# Designing a minibinder for a Williamsia MarR regulator

The target was a MarR family winged helix-turn-helix transcriptional regulator from Williamsia, possibly a single domain of it. Its site combined arginine-rich helices with loops offering small nonpolar patches.

Target sequence: MEPSLGDRAADALGTLLNRQTRIGLYRSITDGLSDLGVTPATYTVISGVARYGPISAAGLAPLAGVERSVASRYAARLVEGGLVARASDPADGRSTLLSLTDDGARVTALMRHRLGEELTRRMADWPDGLADAFVAGFERFVGDC

Starting 73-residue minibinder: SETLAEFLRKHATEEQLEEILEFAERQAGFPDGDDALELFLQRHGMEDIAEFMVEKGYTIRDFERKVKRVLAE

Predicted complex (target, then binder):
Amino acid sequence: MEPSLGDRAADALGTLLNRQTRIGLYRSITDGLSDLGVTPATYTVISGVARYGPISAAGLAPLAGVERSVASRYAARLVEGGLVARASDPADGRSTLLSLTDDGARVTALMRHRLGEELTRRMADWPDGLADAFVAGFERFVGDC
Amino acid sequence: SETLAEFLRKHATEEQLEEILEFAERQAGFPDGDDALELFLQRHGMEDIAEFMVEKGYTIRDFERKVKRVLAE
């Protein structure tokens, strides 16, 4: 029995979500930012703050795929680098919330741009029209998730 | 540059290496094995090893092979 279209898509999705693929992208987009605390290891924390902030380190940890103590430690490095700020939670004065600073927003935008460049490069030698069709289909596919 | 074996010799006790090997042998065949190993390391006081794993891009299978080698020394 030949694999269905869904089976083939599941295999491709598995490859895309593979850790090696993710780490490779993180290395590419964080290159040169380690003095600010941004590395492949801390990337999910700063991107998580960008996406979900204001948020506590405890709340962020599961979203970033790291343990709570690790999220706190990485956040502290990003605070030291000037990219993340802490503020008291107005709903719970014992909690602190993480948000991007203006510099954090600029670095996050830089990394998003680098990601777009890398993805464009991966499609650069595709047959005419295939990249456009892929991106259109992909946007529709992830919108249904 | 520092190899995984060199890093493990400096940063893990023999007991920790045995724990890593046991975990890796159970989980290496699973699609989320790499992520599971990272969290295992973080949960068991081996956060520096977890960070090295991410930064260098090592897999759970790399750990399985290298921990076996280091323990055999």

All structures and outcomes here came from a predictive model rather than measurement, so real binding may differ.

In the starting design, binder helix 3 lay against target R19, R22, V66, E67 and V70. Helix 4 reached target R27, T39, A41, V70, R73 and R77. Every replacement was made in the binder, on the running best.

## 1. E55L

The replacement E55L, in helix 4, was predicted to be advantageous and became the running best. Leucine kept the backbone hydrogen bond to target R27 and the packing against A41. It gave up glutamate's hydrogen bond to target T39, while binder T59 loosened its contact with Q20. These losses did not explain the gain, but a nonpolar side chain may have suited the surface around A41 better than a charged one.

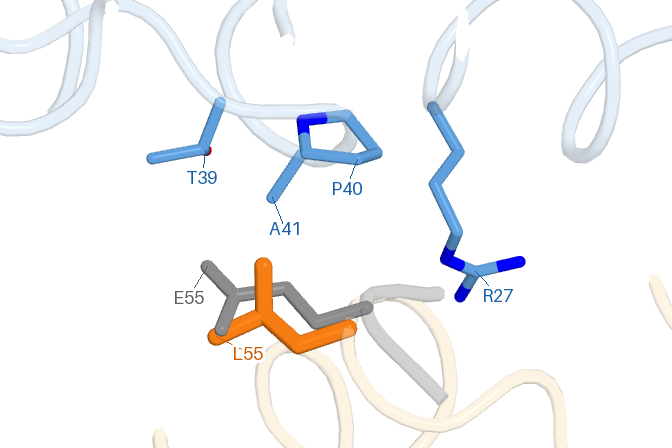
E55L beside target R27, T39, P40 and A41, with the old side chain gray, the new one orange and target residues blue. In every panel, a dashed line is a polar contact in that particular model; only those that persist from model to model count as bonds in the text.

## 2. D35L and L39Q

With D35L and L39Q in helix 3, the design was expected to be a much weaker binder. D35 had formed salt bridges with target R19 and R22, and L39 had rested against V66. No reliable complex emerged, perhaps because leucine could not pair with arginines and glutamine suited valine poorly.

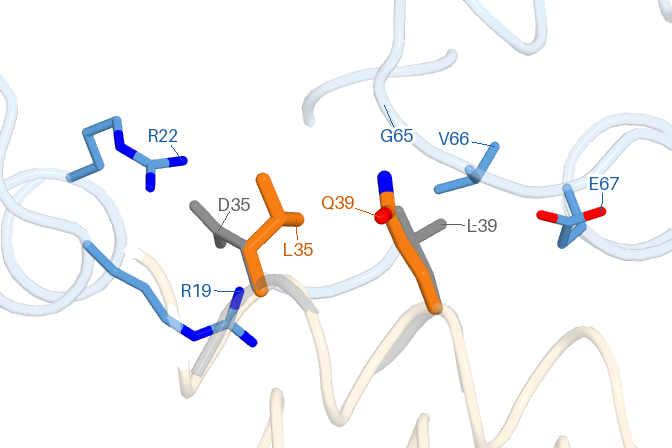
D35L and L39Q overlaid on the earlier pose, near target R19, R22 and V66.

## 3. D34E and E51A

Combining D34E and E51A was predicted to be highly damaging. D34 had touched target R19, while E51 in helix 4 had contacted A41 and Y74 and paired with R77. The binder's placement became uncertain. Alanine's lack of charge and reach was a plausible cause, though the longer acid at position 34 could have contributed.

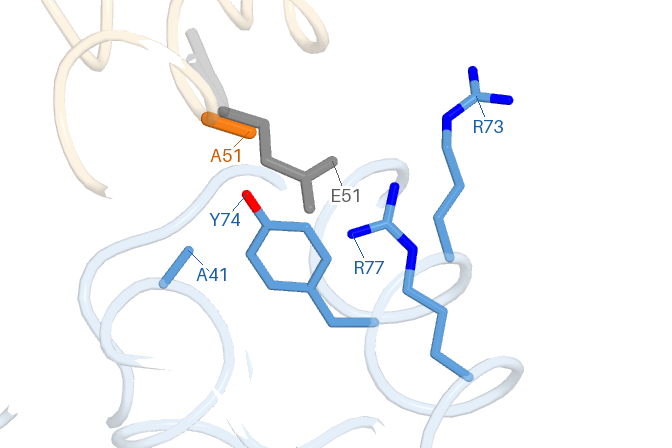
E51A with target A41, R73, Y74 and R77.

## 4. D35P and L39V

A far weaker binder was expected from D35P with L39V. Proline removed the charge facing target R19 and R22 and risked distorting helix 3. Valine remained nonpolar but may have been too short to reach target V66. The model could not position this design reliably.

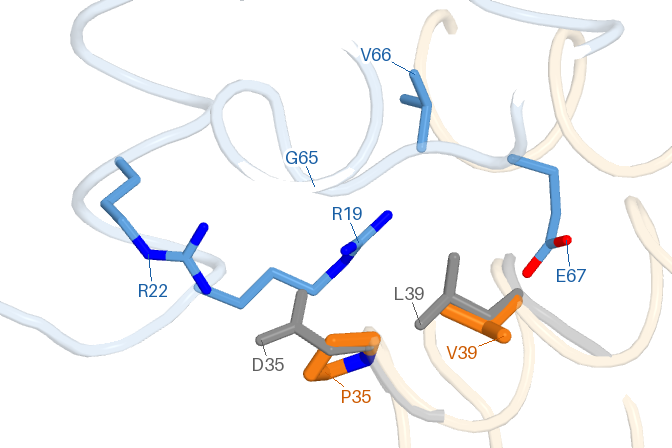
D35P and L39V superimposed on the earlier pose, beside target R19, R22 and V66.

## 5. D35Y, L39R, Q42H and T59Q

Together, D35Y, L39R, Q42H and T59Q were predicted to be severely damaging. The acid facing target R19 and R22 was gone, and a charge replaced the leucine against V66. Q42 had hydrogen-bonded to the backbone of target E67 and touched V70, whereas T59 had only grazed Q20. Without a dependable complex, their effects could not be separated.

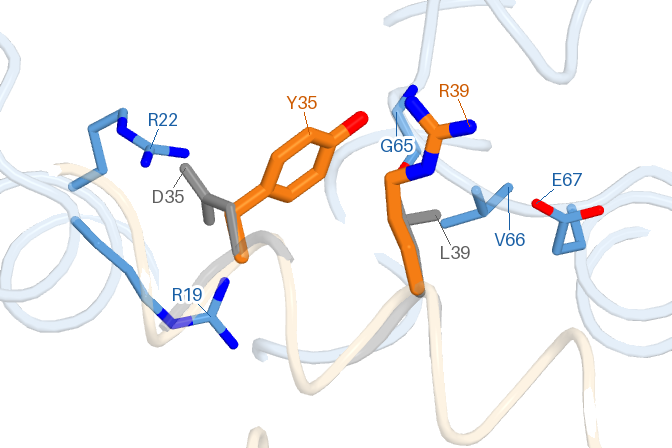
D35Y and L39R placed on the earlier pose, with target R19, R22 and V66.

## 6. D34R and E47S

The design carrying D34R and E47S was expected to be a much weaker binder. D34 had lain against target R19, and E47 against V70. Arginine may have repelled R19, and serine offered less packing surface, but no trustworthy arrangement was available to confirm either idea.

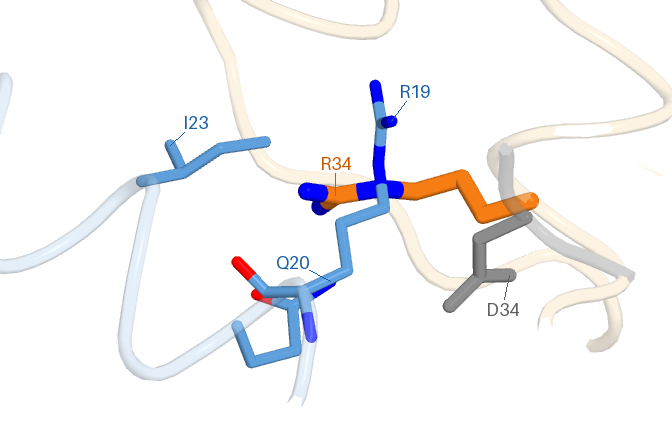
D34R overlaid on the earlier pose, near target R19, Q20 and I23.

## 7. E38Y, R43H, E47W and D48Q

The set E38Y, R43H, E47W and D48Q was predicted to be very damaging. Binder E38, R43 and D48 had made salt bridges with target R19, E67 and R73, respectively. Losing these charges, while putting bulky tryptophan beside V70, may explain why the binding mode became unclear.

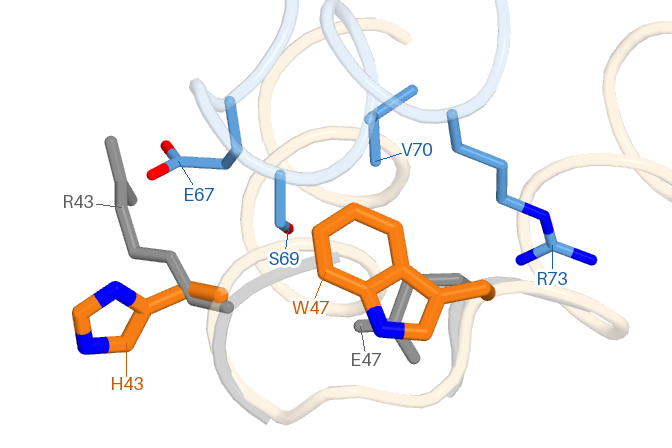
R43H and E47W superimposed on the earlier pose, with target E67, S69, V70 and R73.

## 8. L39M, E47A, E51R and L55Y

Introducing L39M, E47A, E51R and L55Y was expected to give a far weaker binder. E51R put a positive charge where an acid had paired with target R77, suggesting repulsion. The other replacements reshaped side chains that had touched target V66, V70 and A41. No convincing complex was obtained.

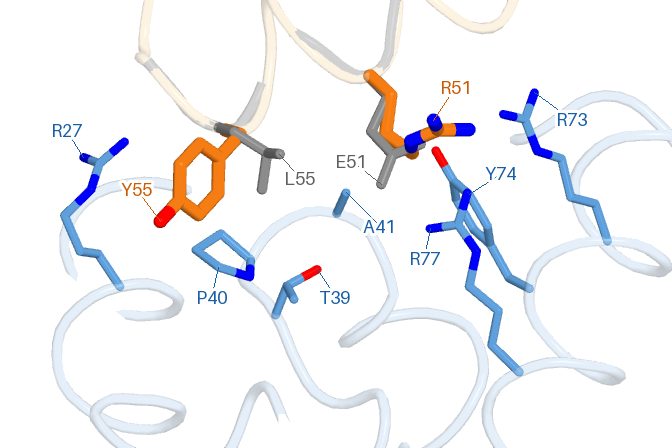
E51R and L55Y placed on the earlier pose, near target R27, A41, Y74 and R77.

## 9. R43H and G57T

The pair R43H and G57T was predicted to be damaging. Histidine still touched target E67 but lost arginine's salt bridge. In the loop after helix 4, threonine hydrogen-bonded to target R27, which glycine had only brushed, and binder V54 gained contact with I23. These additions apparently could not offset the lost charge pair or the loss of glycine's flexibility.

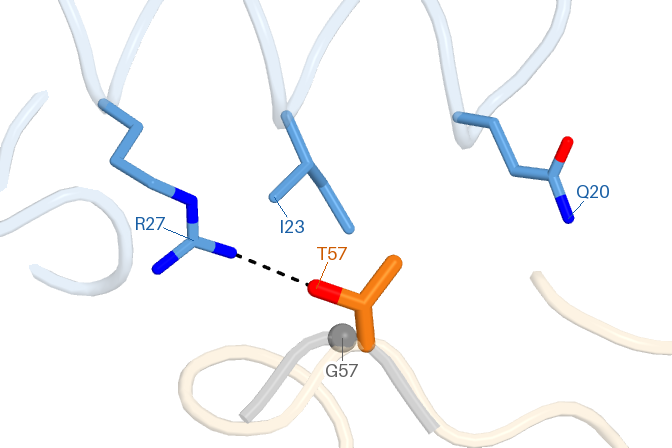
G57T beside target Q20, I23 and R27.

## 10. V67A

On its own, V67A in helix 5 was expected to yield a weaker binder. Neither side chain made steady contact with the target. Binder E47 gained a salt bridge to target R73, and T59 settled against Q20, so the contacts did not explain the decline.

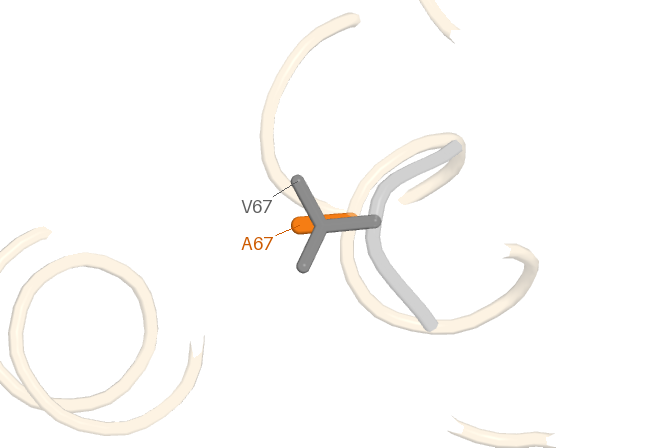
V67A, with no target residue close enough to draw.

## 11. T3S, Q27H, Y58A and R69E

With T3S, Q27H, Y58A and R69E, the design was expected to be a stronger binder, and all four were carried forward. Binder position 58 only skimmed target Q20 before and after, and the others made no lasting contact. A more negative overall charge might have suited the arginine-rich site, but no single replacement could be credited.

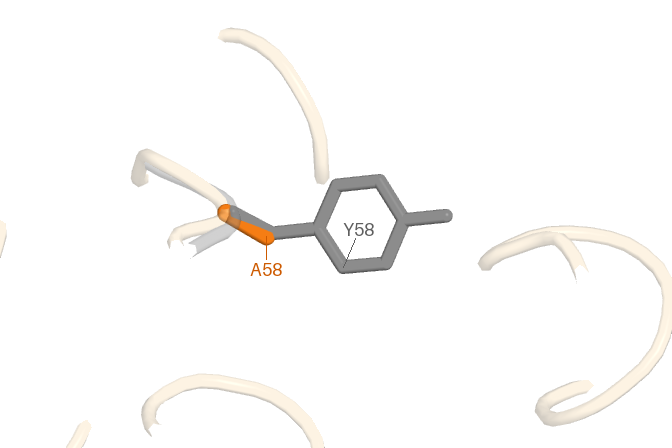
Y58A, with no target residue near enough to show.

## 12. E38L, Q42N, R43A and E47L

Severe damage was predicted for E38L, Q42N, R43A and E47L together. They removed the charges paired with target R19 and E67, shortened the side chain bonded to E67's backbone, and changed the one lying on V70. The binder's position became unreliable, suggesting that added nonpolar surface could not substitute for these polar contacts.

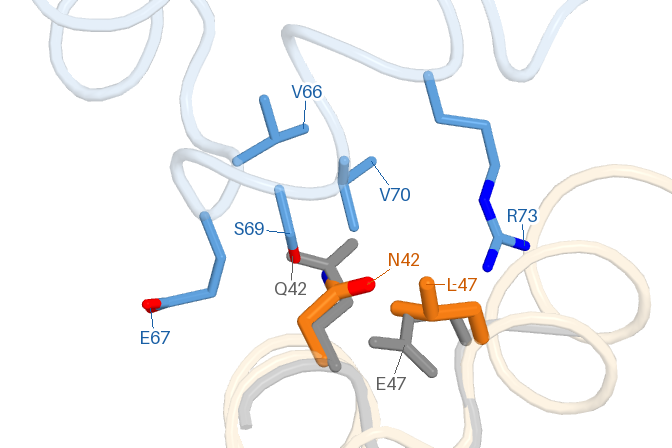
Q42N and E47L overlaid on the earlier pose, beside target V66, E67, V70 and R73.

## 13. D34F, Q42H, R43N and V54I

The combination of D34F, Q42H, R43N and V54I was expected to be a much weaker binder. It removed an acid beside target R19 and altered both partners of E67. Isoleucine also added bulk where V54 had fitted against target P40 and A41. With no clear binding mode, any of these could have mattered.

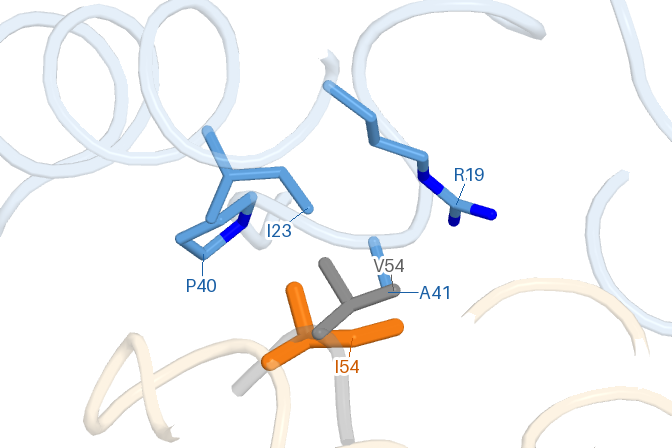
V54I with target R19, I23, P40 and A41.

## 14. D34L, D48N, M53L and V54I

Making D34L, D48N, M53L and V54I was predicted to be highly damaging. Two acids were neutralized, one beside target R19 and one paired with R73. M53 had scarcely reached R19, while V54 had contacted P40 and A41. Reduced electrostatic attraction or crowding may have accounted for the uncertain complex.

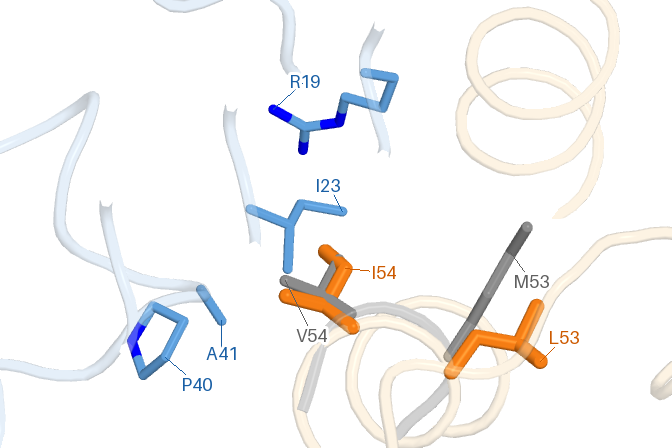
M53L and V54I near target R19, I23, P40 and A41.

## 15. A36E and V67A

Pairing A36E in helix 3 with V67A was predicted to be advantageous, and this design became the running best. Neither position held a steady target contact before or after. Extra negative charge may have helped. V67A alone had been unfavorable, but in a different background, so the gain could not be assigned to A36E.

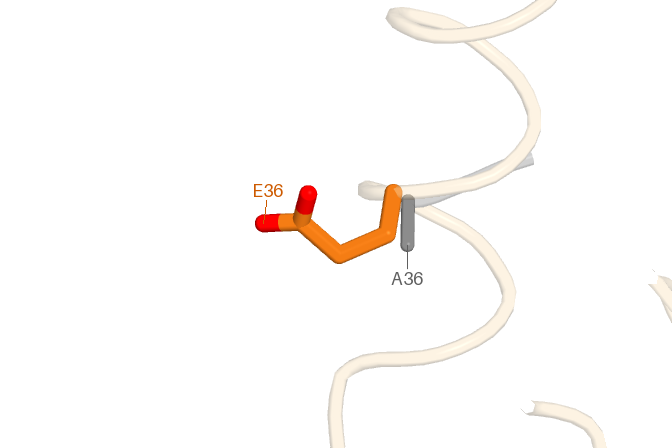
A36E, with no target residue within drawing range.

## 16. L39Q and L55V

A far weaker binder was expected with L39Q and L55V. Glutamine lost leucine's contact with target V66. Valine kept the backbone hydrogen bond to R27 but no longer packed against P40, and binder R43 lost its salt bridge to E67. Both nonpolar patches seemed to suit leucine, although the two replacements were not separated.

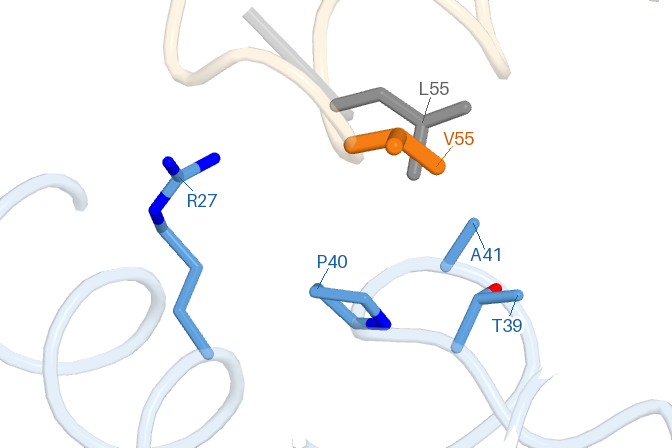
L55V beside target R27, T39, P40 and A41.

## The final design

Design 15 was the overall best, carrying T3S, Q27H, A36E, E55L, Y58A, V67A and R69E. It had a confidently modelled interface and was expected to be a far stronger binder than the starting design.

Final sequence: SESLAEFLRKHATEEQLEEILEFAERHAGFPDGDDELELFLQRHGMEDIAEFMVLKGATIRDFERKAKEVLAE

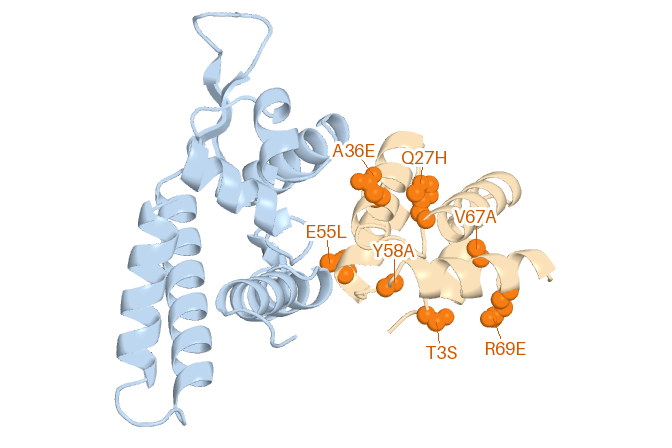
The final complex, with the target pale blue, the binder pale orange and side chains differing from the start as orange spheres.

## What this target wants from a binder

The predictions favored acids facing the target's arginines: binder D34, D35 and E38 at R19, D35 also at R22, D48 at R73, and E51 at R73 and R77. Around target E67, they favored binder Q42 for a backbone hydrogen bond and R43 for a salt bridge, with E47 against nearby V70.

Aliphatic side chains suited the nonpolar patches: binder L39 on V66, V54 on I23, P40 and A41, and L55 on P40. Leucine at position 55 was the only gain isolated to one replacement, so the other preferences were inferred from combinations.

The predictions argued against neutralizing or reversing interface charges, shortening either contact leucine, or making position 39 polar. They favored keeping these contacts intact while exploring positions outside the interface, where results depended on the combination.